Biochemist: The target is a protein tyrosine phosphatase with this sequence: MTHPTWELPVESGALILTPCPGTKEISLLKSLQQLKAQGATAVVTAINEEEMASKGVEQLGELVQELGMKWFHIVIEDDEAPDATFMAKWEASQSELHEAIANGDKVVMHCMGGSGRTGLLAAHLLLERGWELEDIIRDVQALRPGAFTKQPQIDYIHAFVSK

The starting minibinder is: MTEKERLEAEYALLARLYRRFLRYYEKFGGLLRAGSTDPADRARVRVARVNMPDILEQMAQVRAGLARQ

Computed backbone of the complex, before any changes:
Amino acid sequence: MTHPTWELPVESGALILTPCPGTKEISLLKSLQQLKAQGATAVVTAINEEEMASKGVEQLGELVQELGMKWFHIVIEDDEAPDATFMAKWEASQSELHEAIANGDKVVMHCMGGSGRTGLLAAHLLLERGWELEDIIRDVQALRPGAFTKQPQIDYIHAFVSK
Amino acid sequence: MTEKERLEAEYALLARLYRRFLRYYEKFGGLLRAGSTDPADRARVRVARVNMPDILEQMAQVRAGLARQ
């Protein structure tokens, strides 16, 4: 049994899109050990503290760090567009995320189900790396069909690219 | 770093993680026994109960490896 993951190559590195560790068939610790073994050096968590508590996984960030990865808690509320708090957290984190990709490392991005909010995280990073939105949507949806299917999130990402 | 040193570091990490889950289990298990109806407390206890045996198994594997050093 393994924790389900979908990798999107990005230059020399990759994004690992995935549902919340500890909520699937294998334990929280084994899920994180698997992600590290797959080459992850950073984990970005989009679920809020209440969601994490409801699944018993609020220790996720500490475990990520104990395993030697960097943890970034950058919340997007379920079925909503990112807000100003998201942008502040993203701006504080973005250089380290881009550095990981440039070094050939993998960046884990997850929400609860690993598609909607996870797709928005991926889009933010990929737009900043020069990808066209059409290619982002195509490639992310090929891995996670639920990405970019909620209207507020669709509207957000199109407005973000100013096209 | 020698293989023995690597295995000793791995064992120490696993022991810390086990104690972390044990503290978590005792704290929230205590709240459930005291009457907590918060569904999050049940989830917290379940997560600890699932992780602790996995850690013990990994520790046993590392101990066997140390015995061969």

Structural biologist: Every structure and binding effect here is computed rather than measured.

Biochemist: What does Ala40Ser, in the binder's second helix, do in the first round?

Structural biologist: It ranks higher and becomes the baseline. Alanine simply rests against target Ala53. Serine keeps that contact and hydrogen-bonds to the Ala53 backbone, probably a useful anchor for little added bulk.

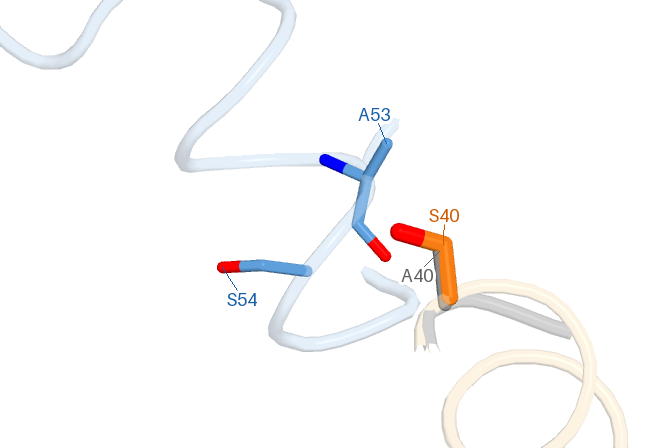
Ala40Ser near target Ala53 and Ser54, with the old side chain gray, the new one orange and target residues blue. Only one of the repeated predictions is pictured each time, with dashes for its possible hydrogen bonds; the text follows the consensus of the predictions, so the two can differ.

Biochemist: And Asn51Asp, along the same helix?

Structural biologist: The modelled interface improves, so Asp51 stays. Asparagine hydrogen-bonds to the backbone of target Leu29. Aspartate keeps that bond, adds others to Ser27 and the Leu28 backbone, and nestles against both residues. A helix begins there, and its exposed backbone amides likely suit a negative charge.

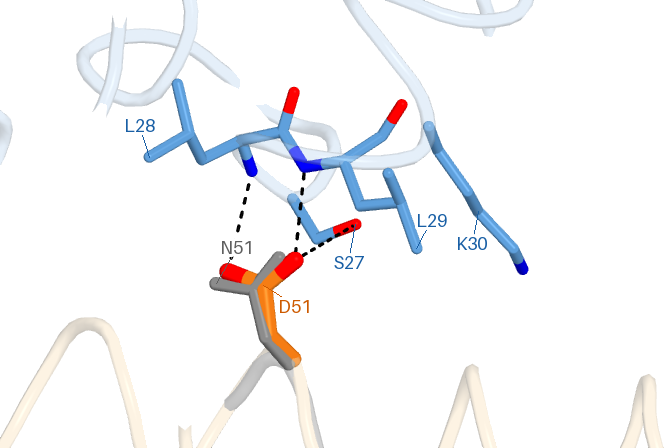
Asn51Asp with target Ser27, Leu28, Leu29 and Lys30.

Biochemist: What about Leu17Gly and Phe21Leu in the first helix, with Asp51Leu?

Structural biologist: That design is far less likely to bind, by the model, and is dropped. No reliable pose emerges. In the baseline, Leu17 touches target Leu29 and Glu66, and Phe21 touches Leu63. Smaller side chains could weaken that packing, and leucine cannot make Asp51's hydrogen bonds, but the effects are inseparable.

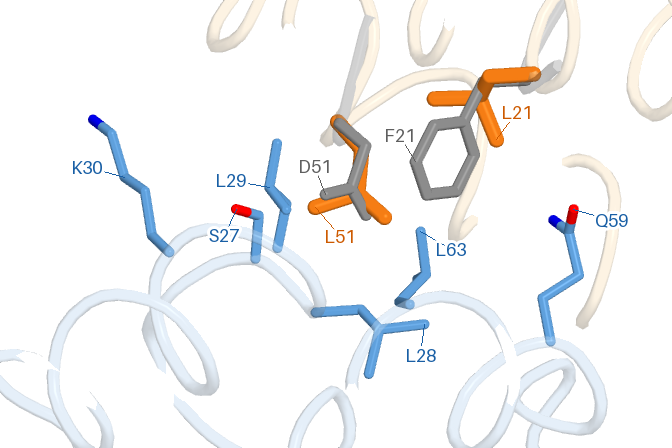
Asp51Leu and Phe21Leu laid onto the earlier pose, with target Ser27 to Lys30, Gln59 and Leu63.

Biochemist: Suppose Asp51Leu comes with Ala43Gln and Gln58Glu instead?

Structural biologist: It ranks far lower, and the model cannot place it with confidence. Ala43 ordinarily lies against target Lys55, and binder Gln58 hydrogen-bonds to target Gln33. The shared Asp51Leu is a suspect in both rounds, though it is never tested alone.

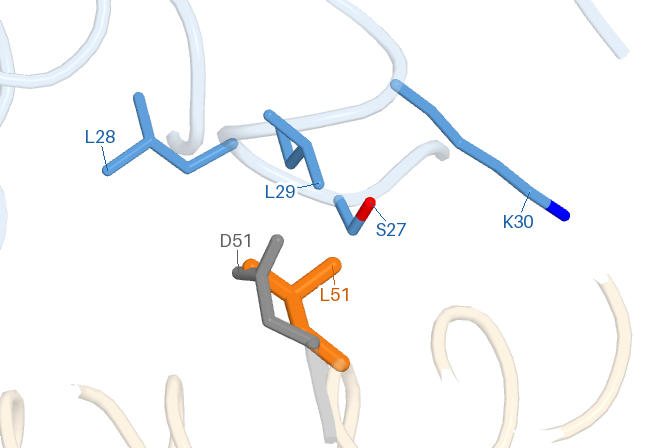
Asp51Leu laid onto the earlier pose, with target Ser27 to Lys30.

Biochemist: How does Leu13Ser fare, in the first helix?

Structural biologist: The modelled interface deteriorates sharply, so leucine stays. It only grazes target Glu66 and Leu67, whereas serine hydrogen-bonds to Glu66. Elsewhere, binder Arg20 loses its packing against target Gln59, and binder Tyr24 against Glu58. Leucine may help seat the helix, but its own contacts hardly explain so large a drop.

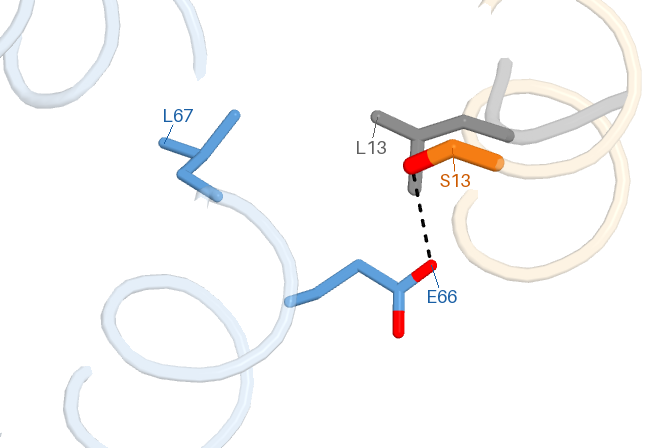
Leu13Ser with target Glu66 and Leu67.

Biochemist: What happens with Arg16Lys, Ala43Tyr and Gln58Thr?

Structural biologist: The combination is greatly inferior by the score and is set aside, with no trustworthy pose. The edits alter Arg16's salt bridge to target Glu66, Ala43's contact with Lys55 and Gln58's bond to Gln33. Tyrosine might crowd the space alanine occupies, but that is conjecture.

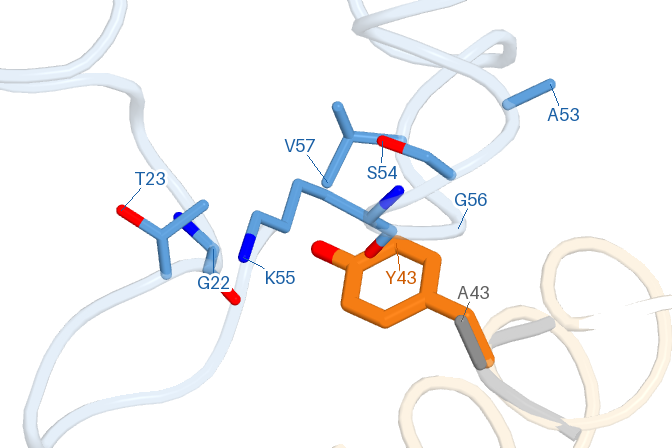
Ala43Tyr laid onto the earlier pose, with target Gly22, Thr23 and Ala53 to Val57.

Biochemist: And Leu17Thr, Asp54Glu and Ile55Val together?

Structural biologist: They rank lower, leaving the baseline in place. Thr17 touches target Leu63 instead of Leu29 and Glu66, and Val55 scarcely reaches Leu29, which Ile55 covers. Glu54 still touches target Ser27 and Lys30 but lacks aspartate's hydrogen bond and salt bridge to them. Binder Asp51 also loses its Ser27 bond. Uncovering the greasy Leu29 plausibly contributes.

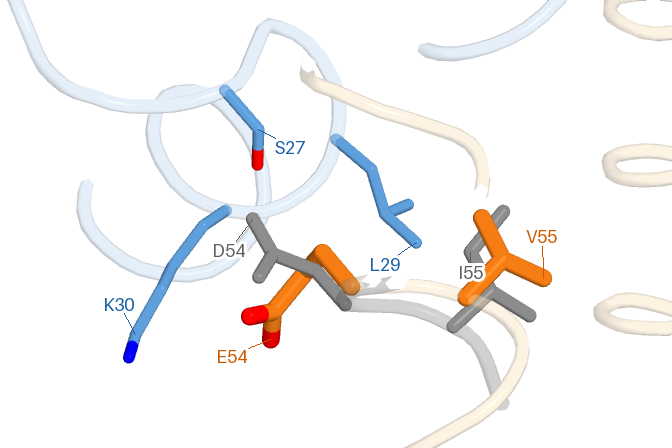
Asp54Glu and Ile55Val with target Ser27, Leu29 and Lys30.

Biochemist: What comes of Leu17Ile, Tyr24Trp and Val50Thr?

Structural biologist: This design is more likely to bind, by the model, and all three edits enter the baseline. Ile17 keeps target Leu29 and trades Glu66 for Leu63, a more natural hydrophobic partner. Trp24 gives up tyrosine's hydrogen bond to target Glu58 but spreads across Gly56 as well as Glu58 and Gln59. Thr50, in the second helix, touches Ser27 as valine does. Binder Arg20 and Phe21 gain contacts with Gln59, while Asp51 loses its Ser27 bond. Better packing may be responsible, though no edit can take sole credit.

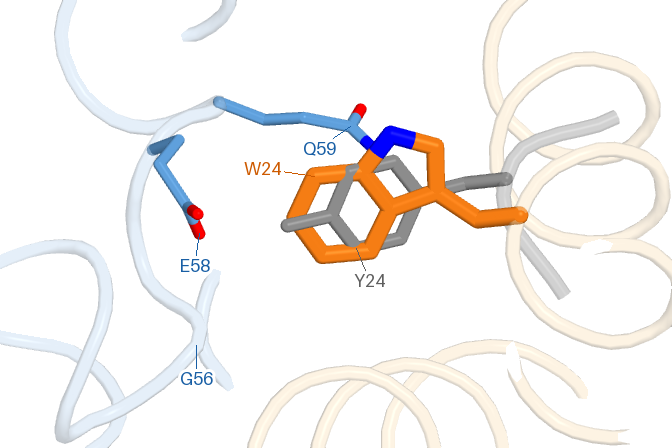
Tyr24Trp with target Gly56, Glu58 and Gln59.

Biochemist: Next is Arg44Tyr, in the second helix.

Structural biologist: It ranks much lower and is discarded. Arginine forms a salt bridge with Glu58 in a target loop. Tyrosine hydrogen-bonds to Glu58 and lies against it, Ala53 and Gly56, while binder Trp24 and Ser40 lose packing on Gly56 and Ala53, respectively. The new contacts apparently cannot make up for the charge pair and the disturbed neighbors.

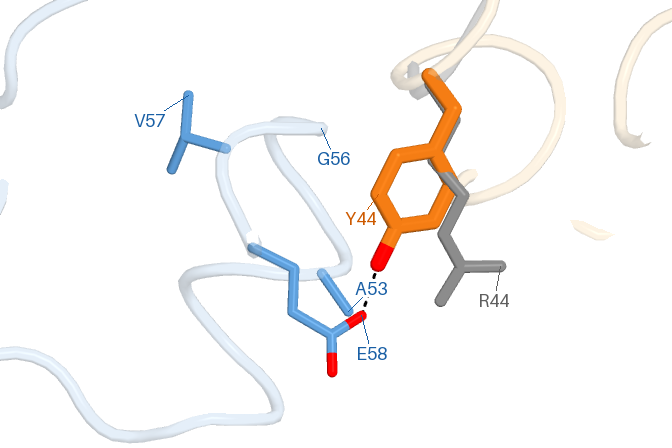
Arg44Tyr with target Ala53, Gly56, Val57 and Glu58.

Biochemist: What about Arg16Phe, in the first helix?

Structural biologist: The ranking hardly moves, and the baseline keeps arginine. Phenylalanine replaces the salt bridge to target Glu66 with simple packing. That bridge seems dispensable, perhaps because binder Arg20 also pairs with Glu66.

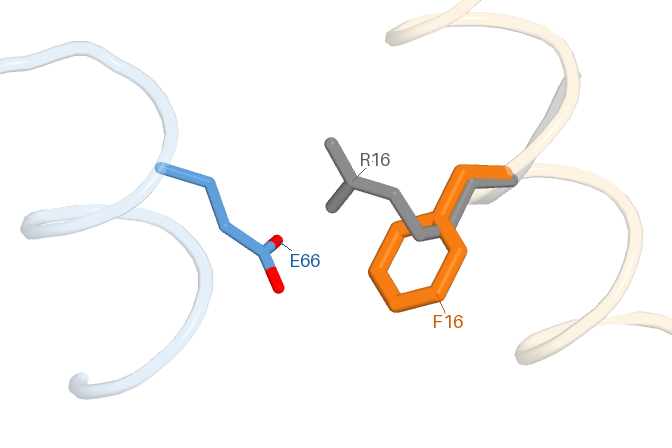
Arg16Phe with target Glu66.

Biochemist: Does Asp51Glu make a difference?

Structural biologist: It is about level by the score, so aspartate remains. Glutamate makes the same backbone bonds to target Leu28 and Leu29 and the same packing against Ser27 and Leu28, although binder Val47 loses touch with Leu28. The carboxylate appears to matter more than its reach.

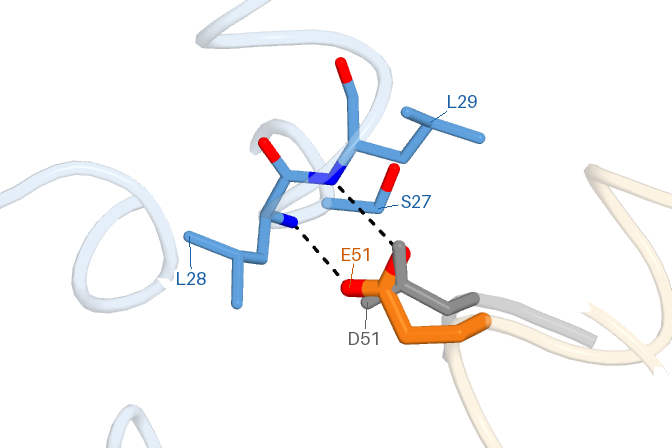
Asp51Glu with target Ser27, Leu28 and Leu29.

Biochemist: And Asp54Asn, a helical turn along?

Structural biologist: The modelled interface is about as good, and the edit is not adopted. Asparagine gives up the salt bridge to target Lys30 but still touches it and hydrogen-bonds to Ser27. Binder Asp51 regains its Ser27 bond and packs against Leu29, possibly compensating.

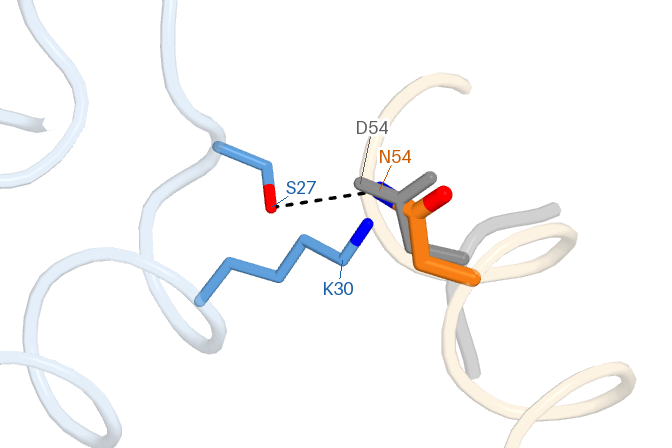
Asp54Asn with target Ser27 and Lys30.

Biochemist: Where does Arg44Glu land?

Structural biologist: It ranks far lower, so Arg44 stays. Glutamate touches target Gly56 and Glu58 and bonds to the Glu58 backbone, but a salt bridge gives way to like charges close together. Binder Ser40 gains a bond to the target Ser54 backbone, while Trp24 loses Gly56 and Leu13 loses Glu66. Taken with the tyrosine result, this suggests the site wants a positive charge.

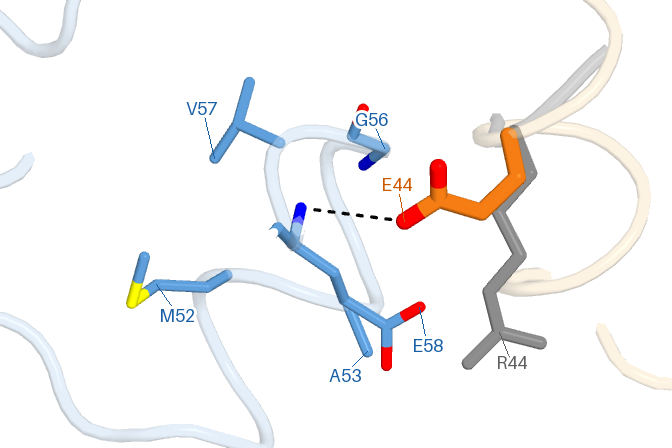
Arg44Glu with target Met52, Ala53, Gly56, Val57 and Glu58.

Biochemist: How about Trp24Met?

Structural biologist: By the model it is about as likely to bind, and tryptophan is retained. Methionine only brushes target Gly56 and Gln59 and leaves Glu58, while binder Arg46 loses a bond to the target Lys55 backbone. The contacts don't explain why this costs so little, but the large ring seems optional.

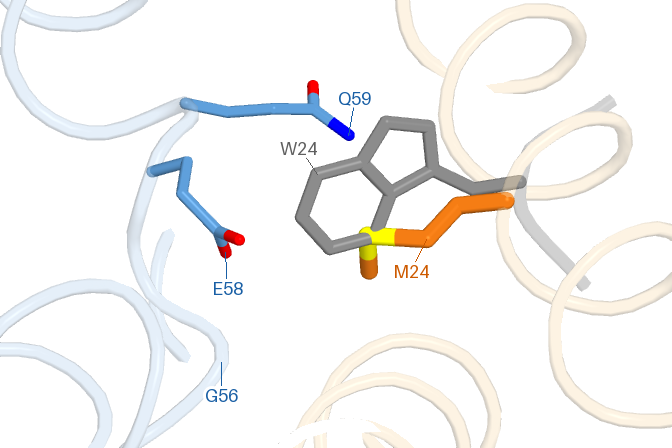
Trp24Met with target Gly56, Glu58 and Gln59.

Biochemist: What of Arg20His, Trp24Tyr and Arg44Tyr combined?

Structural biologist: The modelled interface deteriorates greatly, and none is kept. Arg20, in the first helix, forms salt bridges with target Glu62 and Glu66 and hydrogen-bonds to Gln59. Histidine reaches only Glu62, with a hydrogen bond and packing. Tyr24 touches just Gln59, and Tyr44 again forfeits the Glu58 salt bridge. Arg44Tyr is very costly alone, so the others' share is unclear.

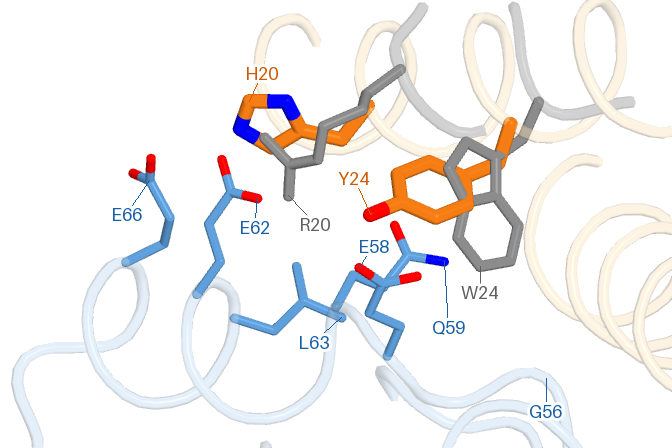
Arg20His and Trp24Tyr with target Gly56, Glu58, Gln59, Glu62, Leu63 and Glu66.

Biochemist: And Arg20Phe on its own?

Structural biologist: It is far inferior by the score, so arginine stays. Phenylalanine merely leans on target Gln59, without the hydrogen bond or either salt bridge, and binder Phe21 loses its Gln59 contact. This acidic stretch of helix seems to need a long, positive partner.

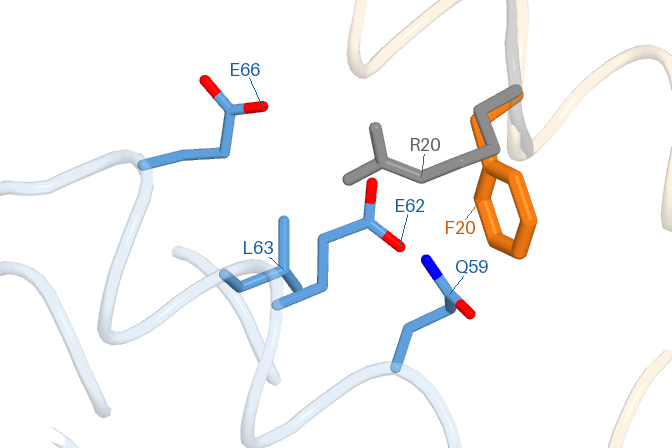
Arg20Phe with target Gln59, Glu62, Leu63 and Glu66.

Biochemist: Which design is best overall?

Structural biologist: The baseline carrying Leu17Ile, Tyr24Trp, Ala40Ser, Val50Thr and Asn51Asp. It ranks far higher than the start, with a confidently predicted interface. Its sequence is: MTEKERLEAEYALLARIYRRFLRWYEKFGGLLRAGSTDPSDRARVRVARTDMPDILEQMAQVRAGLARQ

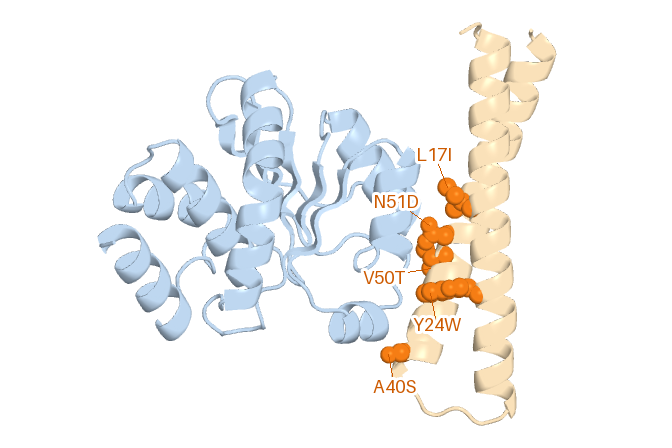
The final complex, with the target pale blue, the binder pale orange and side chains that differ from the start as orange spheres.

Biochemist: So what does this target want from a binder?

Structural biologist: The predictions favor arginine at binder position 20, facing target Glu62 and Glu66, and at 44, facing Glu58. They favor a carboxylate at 51 for the Leu28 and Leu29 backbone, serine at 40 for the Ala53 backbone, and leucine over serine at 13. Hydrophobic side chains at 17, 21 and 55 appear to suit target Leu29 and Leu63, though that evidence comes from combined edits. Positions 16, 24 and 54 tolerate some change. The predictions argue against removing either key arginine's charge and, less certainly, against leucine at 51 or shrinking the hydrophobic patch.